# Designing a minibinder against a DUF2635 domain-containing protein

The target is a DUF2635 domain-containing protein from Agarivorans sp. B2Z047.

Target sequence: MIKKLLIPKAGLVVRDLHGRRLPVKGAVKTFSAFWRRRVKDGDVIAQQPPKQPKAAKSKSGIKGDNT

Starting binder sequence: SSRERILILKAIIRALIREMRGAKTIMDLKDIYSNINTSLSTMMKLAKGMPKYMREALRLEREAKSVFNRMLAKLKAQNN

Modelled complex:
């Protein structure tokens, strides 16, 4: 499965398969047929996801979460 | 709200069913159908206690399954 950083077009509310809003800053999601359509329609921009190490060790406080 | 999400999910599912009818490969057909079932699952969860919306979800489920089976048979036969 291929994942992409999916960013909604500025000023547009885009909903996922669960009917929840796609965050303005975007979210990493499986690049399914659903999202390919949103990209084709111009409502969403697909980008290479940033590197995000799982649970990177970090001092004191908030930890990165696994996904 | 739950009602708002239900209506949004209904629109998503209807659009995905339309996409299934235009699918060119079995891989794409299966991917679209998987997404429909994801949205249906959420819609049915939200529609608990709302018989009108639950009936609507069940109707969409039957339609999606019918379209999927017809398109699968068509694509397997090729030369539609």
């Amino acid at each position: 499965m291929i994942k992409k950083l999916l960013i909604p077009k500025a000023g547009l509310v885009v909903r996922d398969l669960h009917g929840r809003r796609l965050p303005v800053k975007g979210a990493v999601k499986t690049f399914s047929a659903f999202w390919r359509r949103r990209v084709k329609d111009g409502d969403v921009i697909a980008q290479q996801p940033p590197k995000q190490p799982k649970a990177a060790k970090s001092k004191s406080g908030i930890k990165g979460d696994n996904t | 709200s739950s009602r708002e999400r239900i209506l949004i999910l209904k629109a998503i599912i209807r659009a995905l069913i339309r996409e299934m009818r235009g699918a060119k490969t079995i891989m794409d057909l299966k991917d679209i159908y998987s997404n429909i079932n994801t949205s249906l699952s959420t819609m049915m969860k939200l529609a608990k206690g709302m018989p009108k919306y639950m009936r609507e979800a069940l109707r969409l489920e039957r339609e999606a399954k019918s379209v999927f089976n017809r398109m699968l048979a068509k694509l397997k036969a090729q030369n539609n």

Every structure and binding outcome described here is a computational prediction, not a measurement.

## 1. Mutant D31→E

What happens when D31, on the binder's second helix, becomes the longer glutamate?

Result: The mutant scores about level with the starting design, which remains the running best. D31 hydrogen-bonds to the backbone of target A33 and forms a salt bridge with target R36, whereas E31 only rests against A33. Elsewhere, binder I12 leaves target F34, binder D28 loses its salt bridge to R36, and binder R5 gains contact with target R20. The contacts do not explain why these losses cost so little.

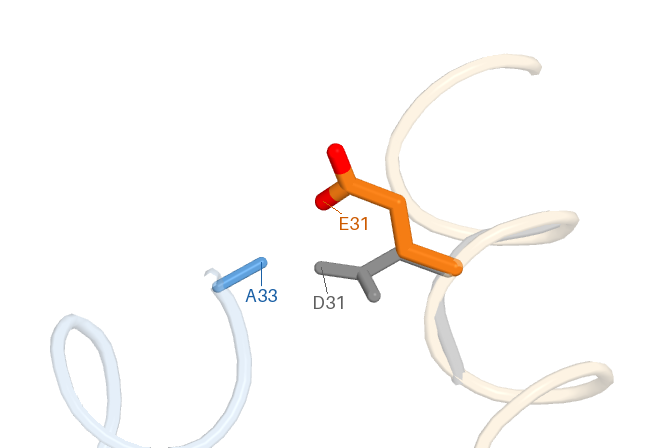
D31→E near target A33, with the old binder laid onto the new pose, the old side chain in gray, the new in orange and the target in blue. Throughout, dashed lines are the polar contacts of just the one model drawn; the text follows the consensus of the predictions, so the two can differ.

## 2. Mutant E19→R

How does the design respond to reversing the charge of E19, on the binder's first helix?

Result: It is predicted to bind far worse, and the starting design stays. E19 lies against target R37 and forms a salt bridge with it. With arginine, the binder cannot be placed reliably on the target, so there are no new contacts to read. Repulsion between the two arginines is a plausible cause.

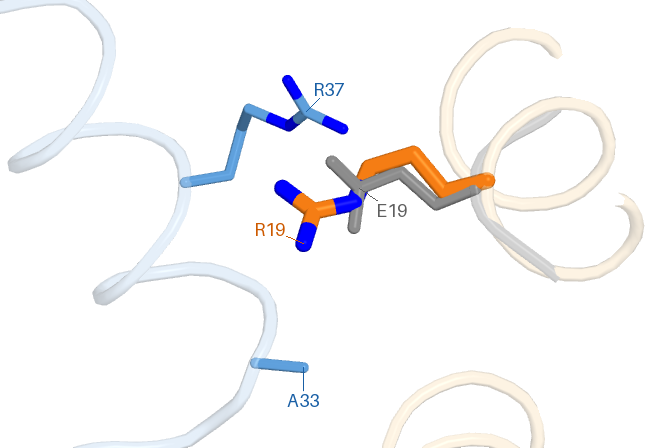
E19→R laid onto the earlier design's pose, with target A33 and R37.

## 3. Mutant L16→Y

What does a tyrosine do in place of the binder's first-helix L16?

Result: This mutant scores far below the running best and is dropped. Leucine makes a hydrophobic contact with target F34, while the tyrosine version yields no trustworthy model of the complex. The larger ring and its polar hydroxyl may not fit where leucine sits.

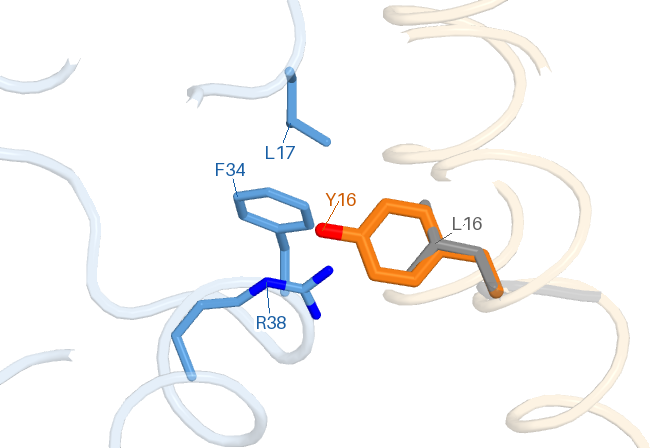
L16→Y laid onto the earlier design's pose, with target L17, F34 and R38.

## 4. Mutant N35→D

What if N35, on the binder's second helix, trades its amide for a carboxylate?

Result: The mutant is predicted to bind far better and becomes the running best, so D35 is carried forward. Like asparagine, aspartate touches target L17 and hydrogen-bonds to target S32, but it adds hydrogen bonds to the backbone of target A33 and F34. Binder R5 also settles against target R20. A33 and F34 begin a helix, where backbone NH groups typically lack partners, so the gain probably comes from capping that helix end with a negative charge.

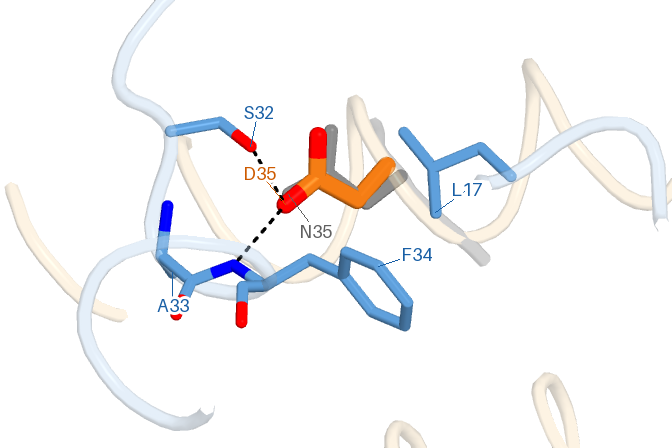
N35→D among target L17, S32, A33 and F34.

## 5. Mutant I8→W

How does tryptophan fare in place of I8, on the binder's first helix?

Result: It scores below the running best, and I8 stays. Both side chains lie against target R15, so the contacts do not account for the drop. Aromatic rings often pair well with arginine, but tryptophan may be too bulky here.

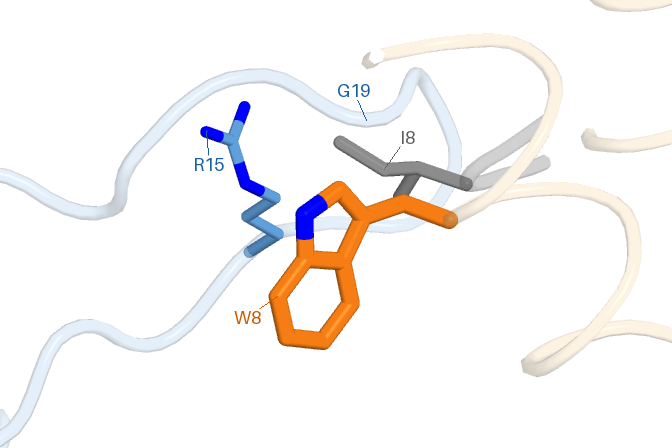
I8→W beside target R15 and G19.

## 6. Mutant I8→F

What about phenylalanine at the same position?

Result: Predicted binding is about unchanged, and the mutation is not kept. F8 retains the contact with target R15 and reaches target G19, while binder I12 picks up target L17. In exchange, the salt bridge from binder E4 to R15 disappears, as do the contacts of binder R5 with target R20 and binder L9 with G19. The gains and losses may simply cancel.

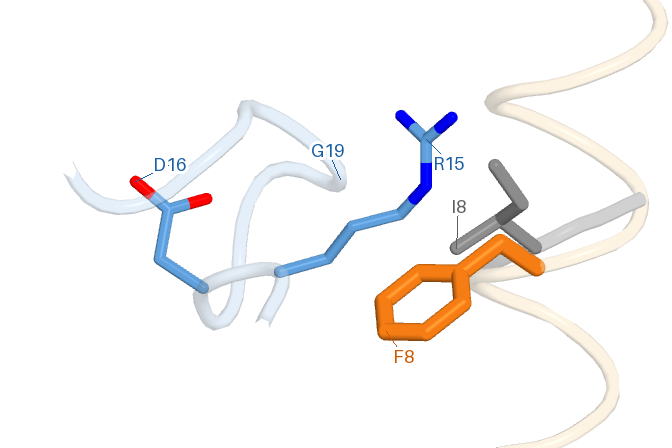
I8→F with target R15, D16 and G19.

## 7. Mutant R5→Y

What follows when R5, early in the binder's first helix, becomes tyrosine?

Result: The design is predicted to bind worse, so R5 remains. Arginine hydrogen-bonds to the backbone of target H18 and lies against target R20, despite their shared positive charge. Tyrosine touches only target G19. Binder L9 also loses G19, and binder E4 loses its salt bridge to target R15. Arginine's contacts seem to outweigh any repulsion from R20.

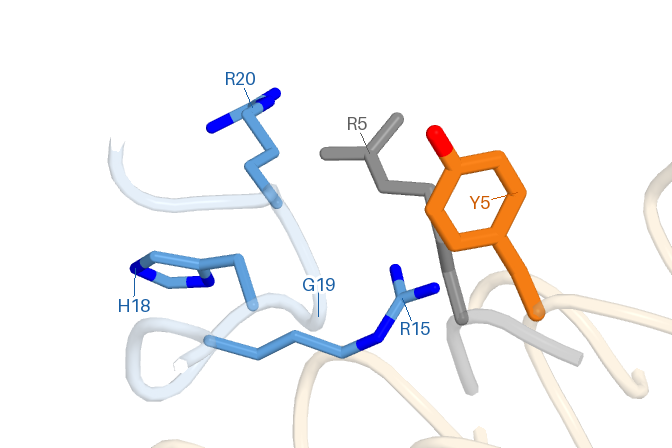
R5→Y with target R15, H18, G19 and R20.

## 8. Mutant R5→A

What if binder R5 becomes alanine instead?

Result: This mutant scores far below the running best and is set aside. Alanine has no lasting contact with the target, and the salt bridge between binder E4 and target R15 is again absent. Both replacements give up the hydrogen bond to the target H18 backbone. Alanine may cost more because, unlike tyrosine, it is too short to reach the loop.

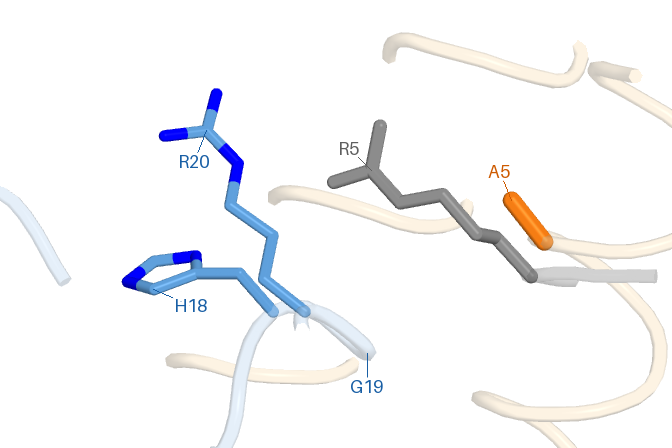
R5→A near target H18, G19 and R20.

## 9. Mutant D35→L

What does a hydrophobic leucine do in place of binder D35?

Result: Predicted binding is far worse, and D35 is retained. Leucine touches target L17 and F34, but its side chain cannot make aspartate's hydrogen bonds to target S32 and the backbone of A33 and F34. Binder L16 also loses F34, and binder D31 loses its salt bridge to target R36. Nonpolar contact appears to be a poor substitute for the polar network.

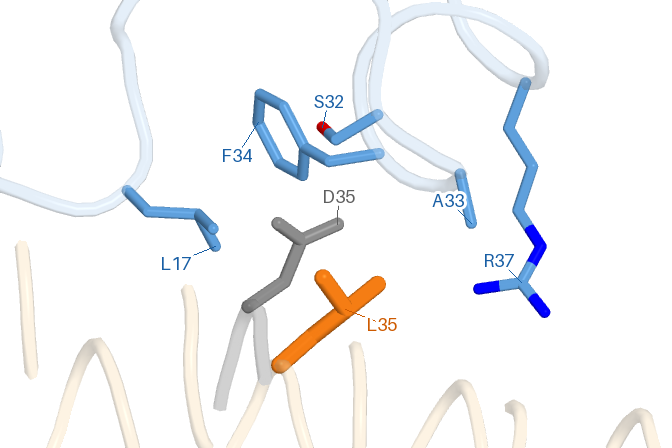
D35→L among target L17, S32, A33, F34 and R37.

## 10. Mutant L9→D

How does the design respond when L9, on the binder's first helix, becomes aspartate?

Result: It scores about the same as the running best, which keeps L9. Leucine sits against target H18 and G19, while aspartate only grazes them and target L17. Binder E4 loses its salt bridge to target R15, and binder R5 no longer lies close to target R20. Meanwhile, target R37 gains a contact with binder I32 and a salt bridge with binder D35, and binder E19 comes near the like-charged target D41. These shifts may offset one another.

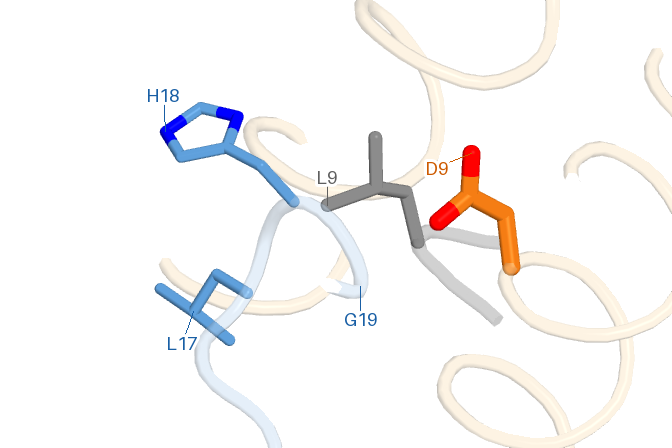
L9→D beside target L17, H18 and G19.

## 11. Mutant D31→N

What happens when binder D31 becomes asparagine, similar in shape but neutral?

Result: The mutant is predicted to bind worse and is not carried forward. In the running best, D31 touches target S32 and A33, hydrogen-bonds to the A33 backbone and forms a salt bridge with target R36. Asparagine merely rests against A33. Glutamate also lacks these bonds yet holds level in the starting design, so the negative charge itself may matter near the target's arginines.

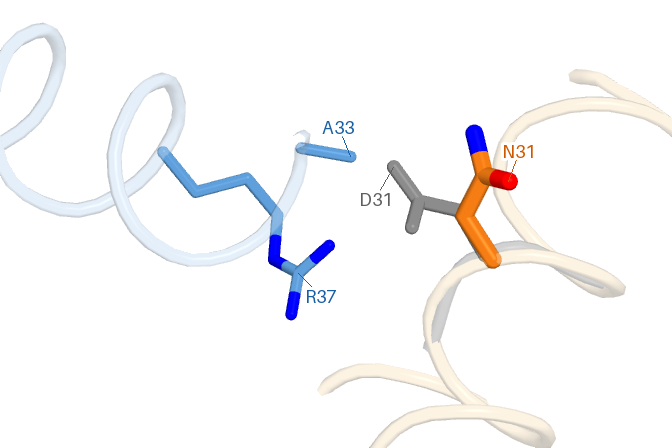
D31→N with target A33 and R37, the old binder laid onto the new pose.

## 12. Mutant E19→K

What does lysine do in place of binder E19?

Result: It scores far below the running best and is discarded. The salt bridge to target R37 gives way to one with target D41, and binder D35 now pairs with R37. However, binder E4 and D31 lose their salt bridges to target R15 and R36, and binder L16 loses target F34. As with arginine, a positive charge near R37 seems to unsettle the wider interface.

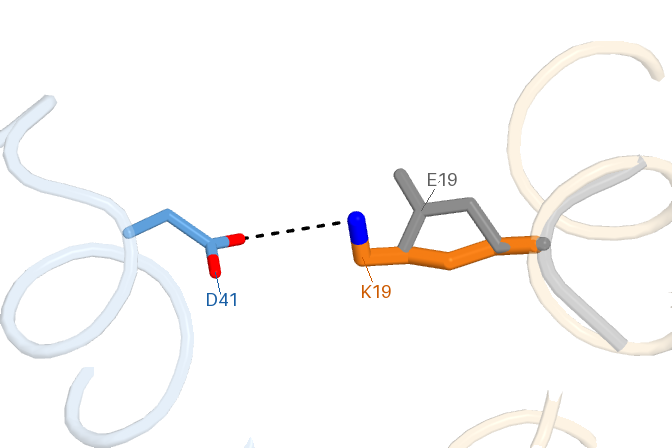
E19→K with target D41, the old binder laid onto the new pose.

## 13. Mutant E19→M

What does methionine do at the same position?

Result: The design is predicted to bind better and becomes the running best, carrying M19 along with D35. Glutamate's salt bridge to target R37 is gone, and methionine instead nestles against target A33 and R37. A flexible, uncharged side chain probably suits the alanine methyl group and the hydrocarbon stem of the arginine, without the repulsion that lysine or arginine would bring.

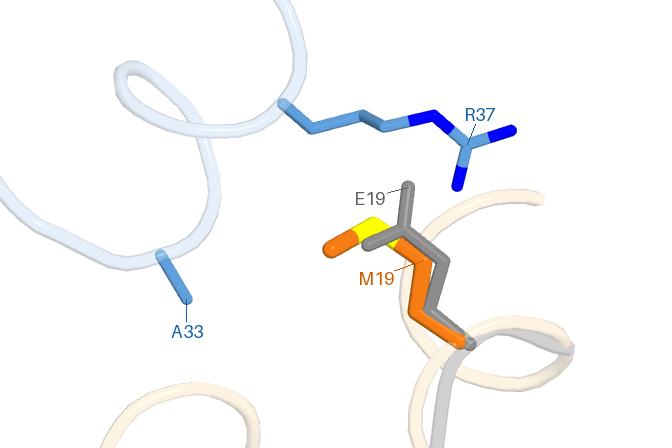
E19→M with target A33 and R37, the old binder laid onto the new pose.

## 14. Mutant T38→I

What if T38, on the binder's second helix, becomes isoleucine?

Result: The mutant scores on a par with the running best, so T38 stays. Both of these branched side chains lean on target L17. The more hydrophobic isoleucine finds no new partner, which suggests that threonine already supplies what this contact needs.

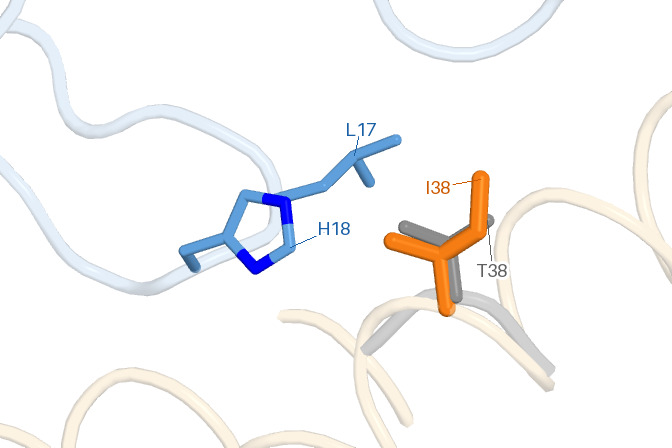
T38→I beside target L17 and H18.

## 15. Mutant D35→V

How does the compact, branched valine fare in place of binder D35?

Result: This design is predicted to bind far worse, and the running best is unchanged. Like leucine, valine touches target L17 and F34 but loses the hydrogen bonds to target S32 and the A33 and F34 backbone. Since nonpolar residues of different sizes both fall far short of aspartate, the missing polar group is a likelier cause than bulk.

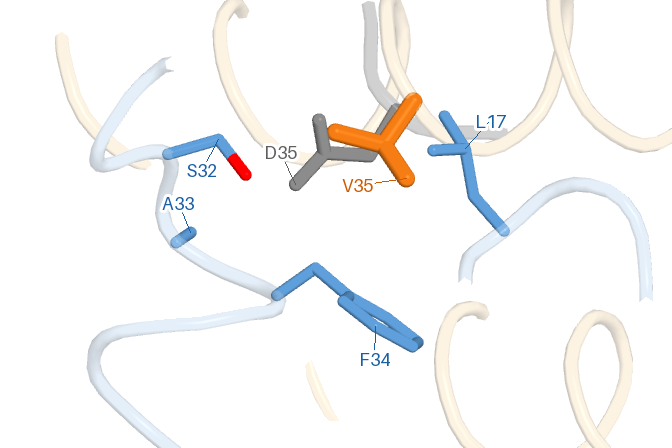
D35→V among target L17, S32, A33 and F34.

## 16. Mutant T42→S

What changes when the binder's second-helix T42 becomes serine?

Result: Predicted binding stays about the same, and T42 is kept. Either residue touches target H18 and hydrogen-bonds to it. The shared hydroxyl probably does the work, with little help from threonine's extra methyl group.

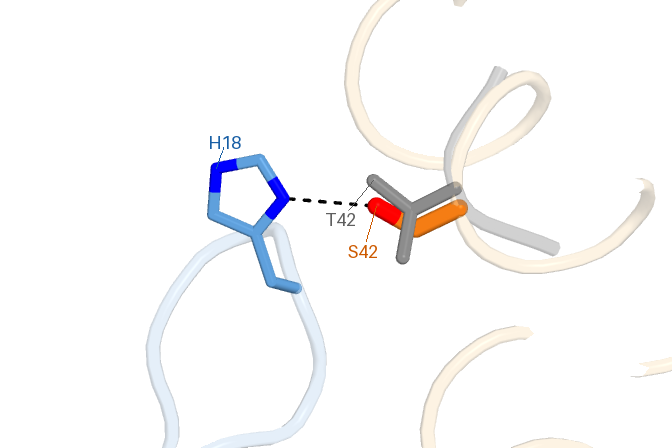
T42→S next to target H18.

## 17. Mutant S39→Q

What happens when S39, on the binder's second helix, becomes glutamine?

Result: The mutant scores far below the running best and is not adopted. Serine hydrogen-bonds to the backbone of target L17, whereas glutamine leaves the binder's placement too uncertain to assign contacts. A serine that reaches the target backbone implies a close approach, which may leave no room for a longer side chain.

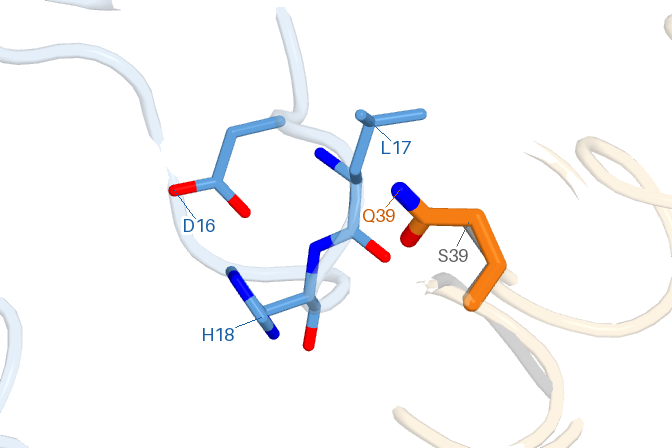
S39→Q laid onto the earlier design's pose, with target D16, L17 and H18.

## Which design is best overall?

The best design carries N35→D and E19→M. It is predicted to bind far better than the starting design, and its interface is modelled with confidence.

Final binder sequence: SSRERILILKAIIRALIRMMRGAKTIMDLKDIYSDINTSLSTMMKLAKGMPKYMREALRLEREAKSVFNRMLAKLKAQNN

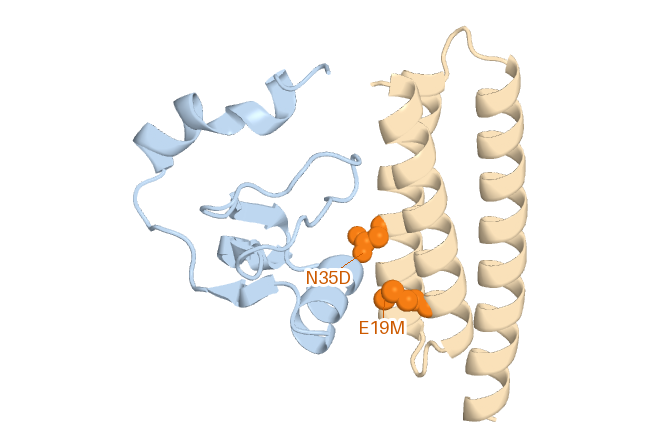
The whole final complex, with the target in pale blue, the binder in pale orange and the changed side chains, M19 and D35, as orange spheres.

## What does this target want from a binder?

Above all, the predictions favor aspartate at binder position 35, where it hydrogen-bonds to target S32 and the backbone of A33 and F34. Around the same target helix, they favor a negative charge at binder position 31 near R36, methionine at 19 against A33 and R37, and leucine at 16, which joins binder I12 against F34.

Along the target's loop from R15 to R20, they favor binder side chains that bond to the backbone: arginine at position 5 for H18 and a small serine at 39 for L17. Other binder positions allow some choice, with isoleucine or phenylalanine at 8, leucine or aspartate at 9, threonine or isoleucine at 38, and threonine or serine at 42.

The predictions argue against a positive charge at binder position 19, nonpolar leucine or valine at 35, a neutral amide at 31, and tyrosine or alanine at 5. They also disfavor the added bulk of tryptophan at 8, tyrosine at 16 and glutamine at 39.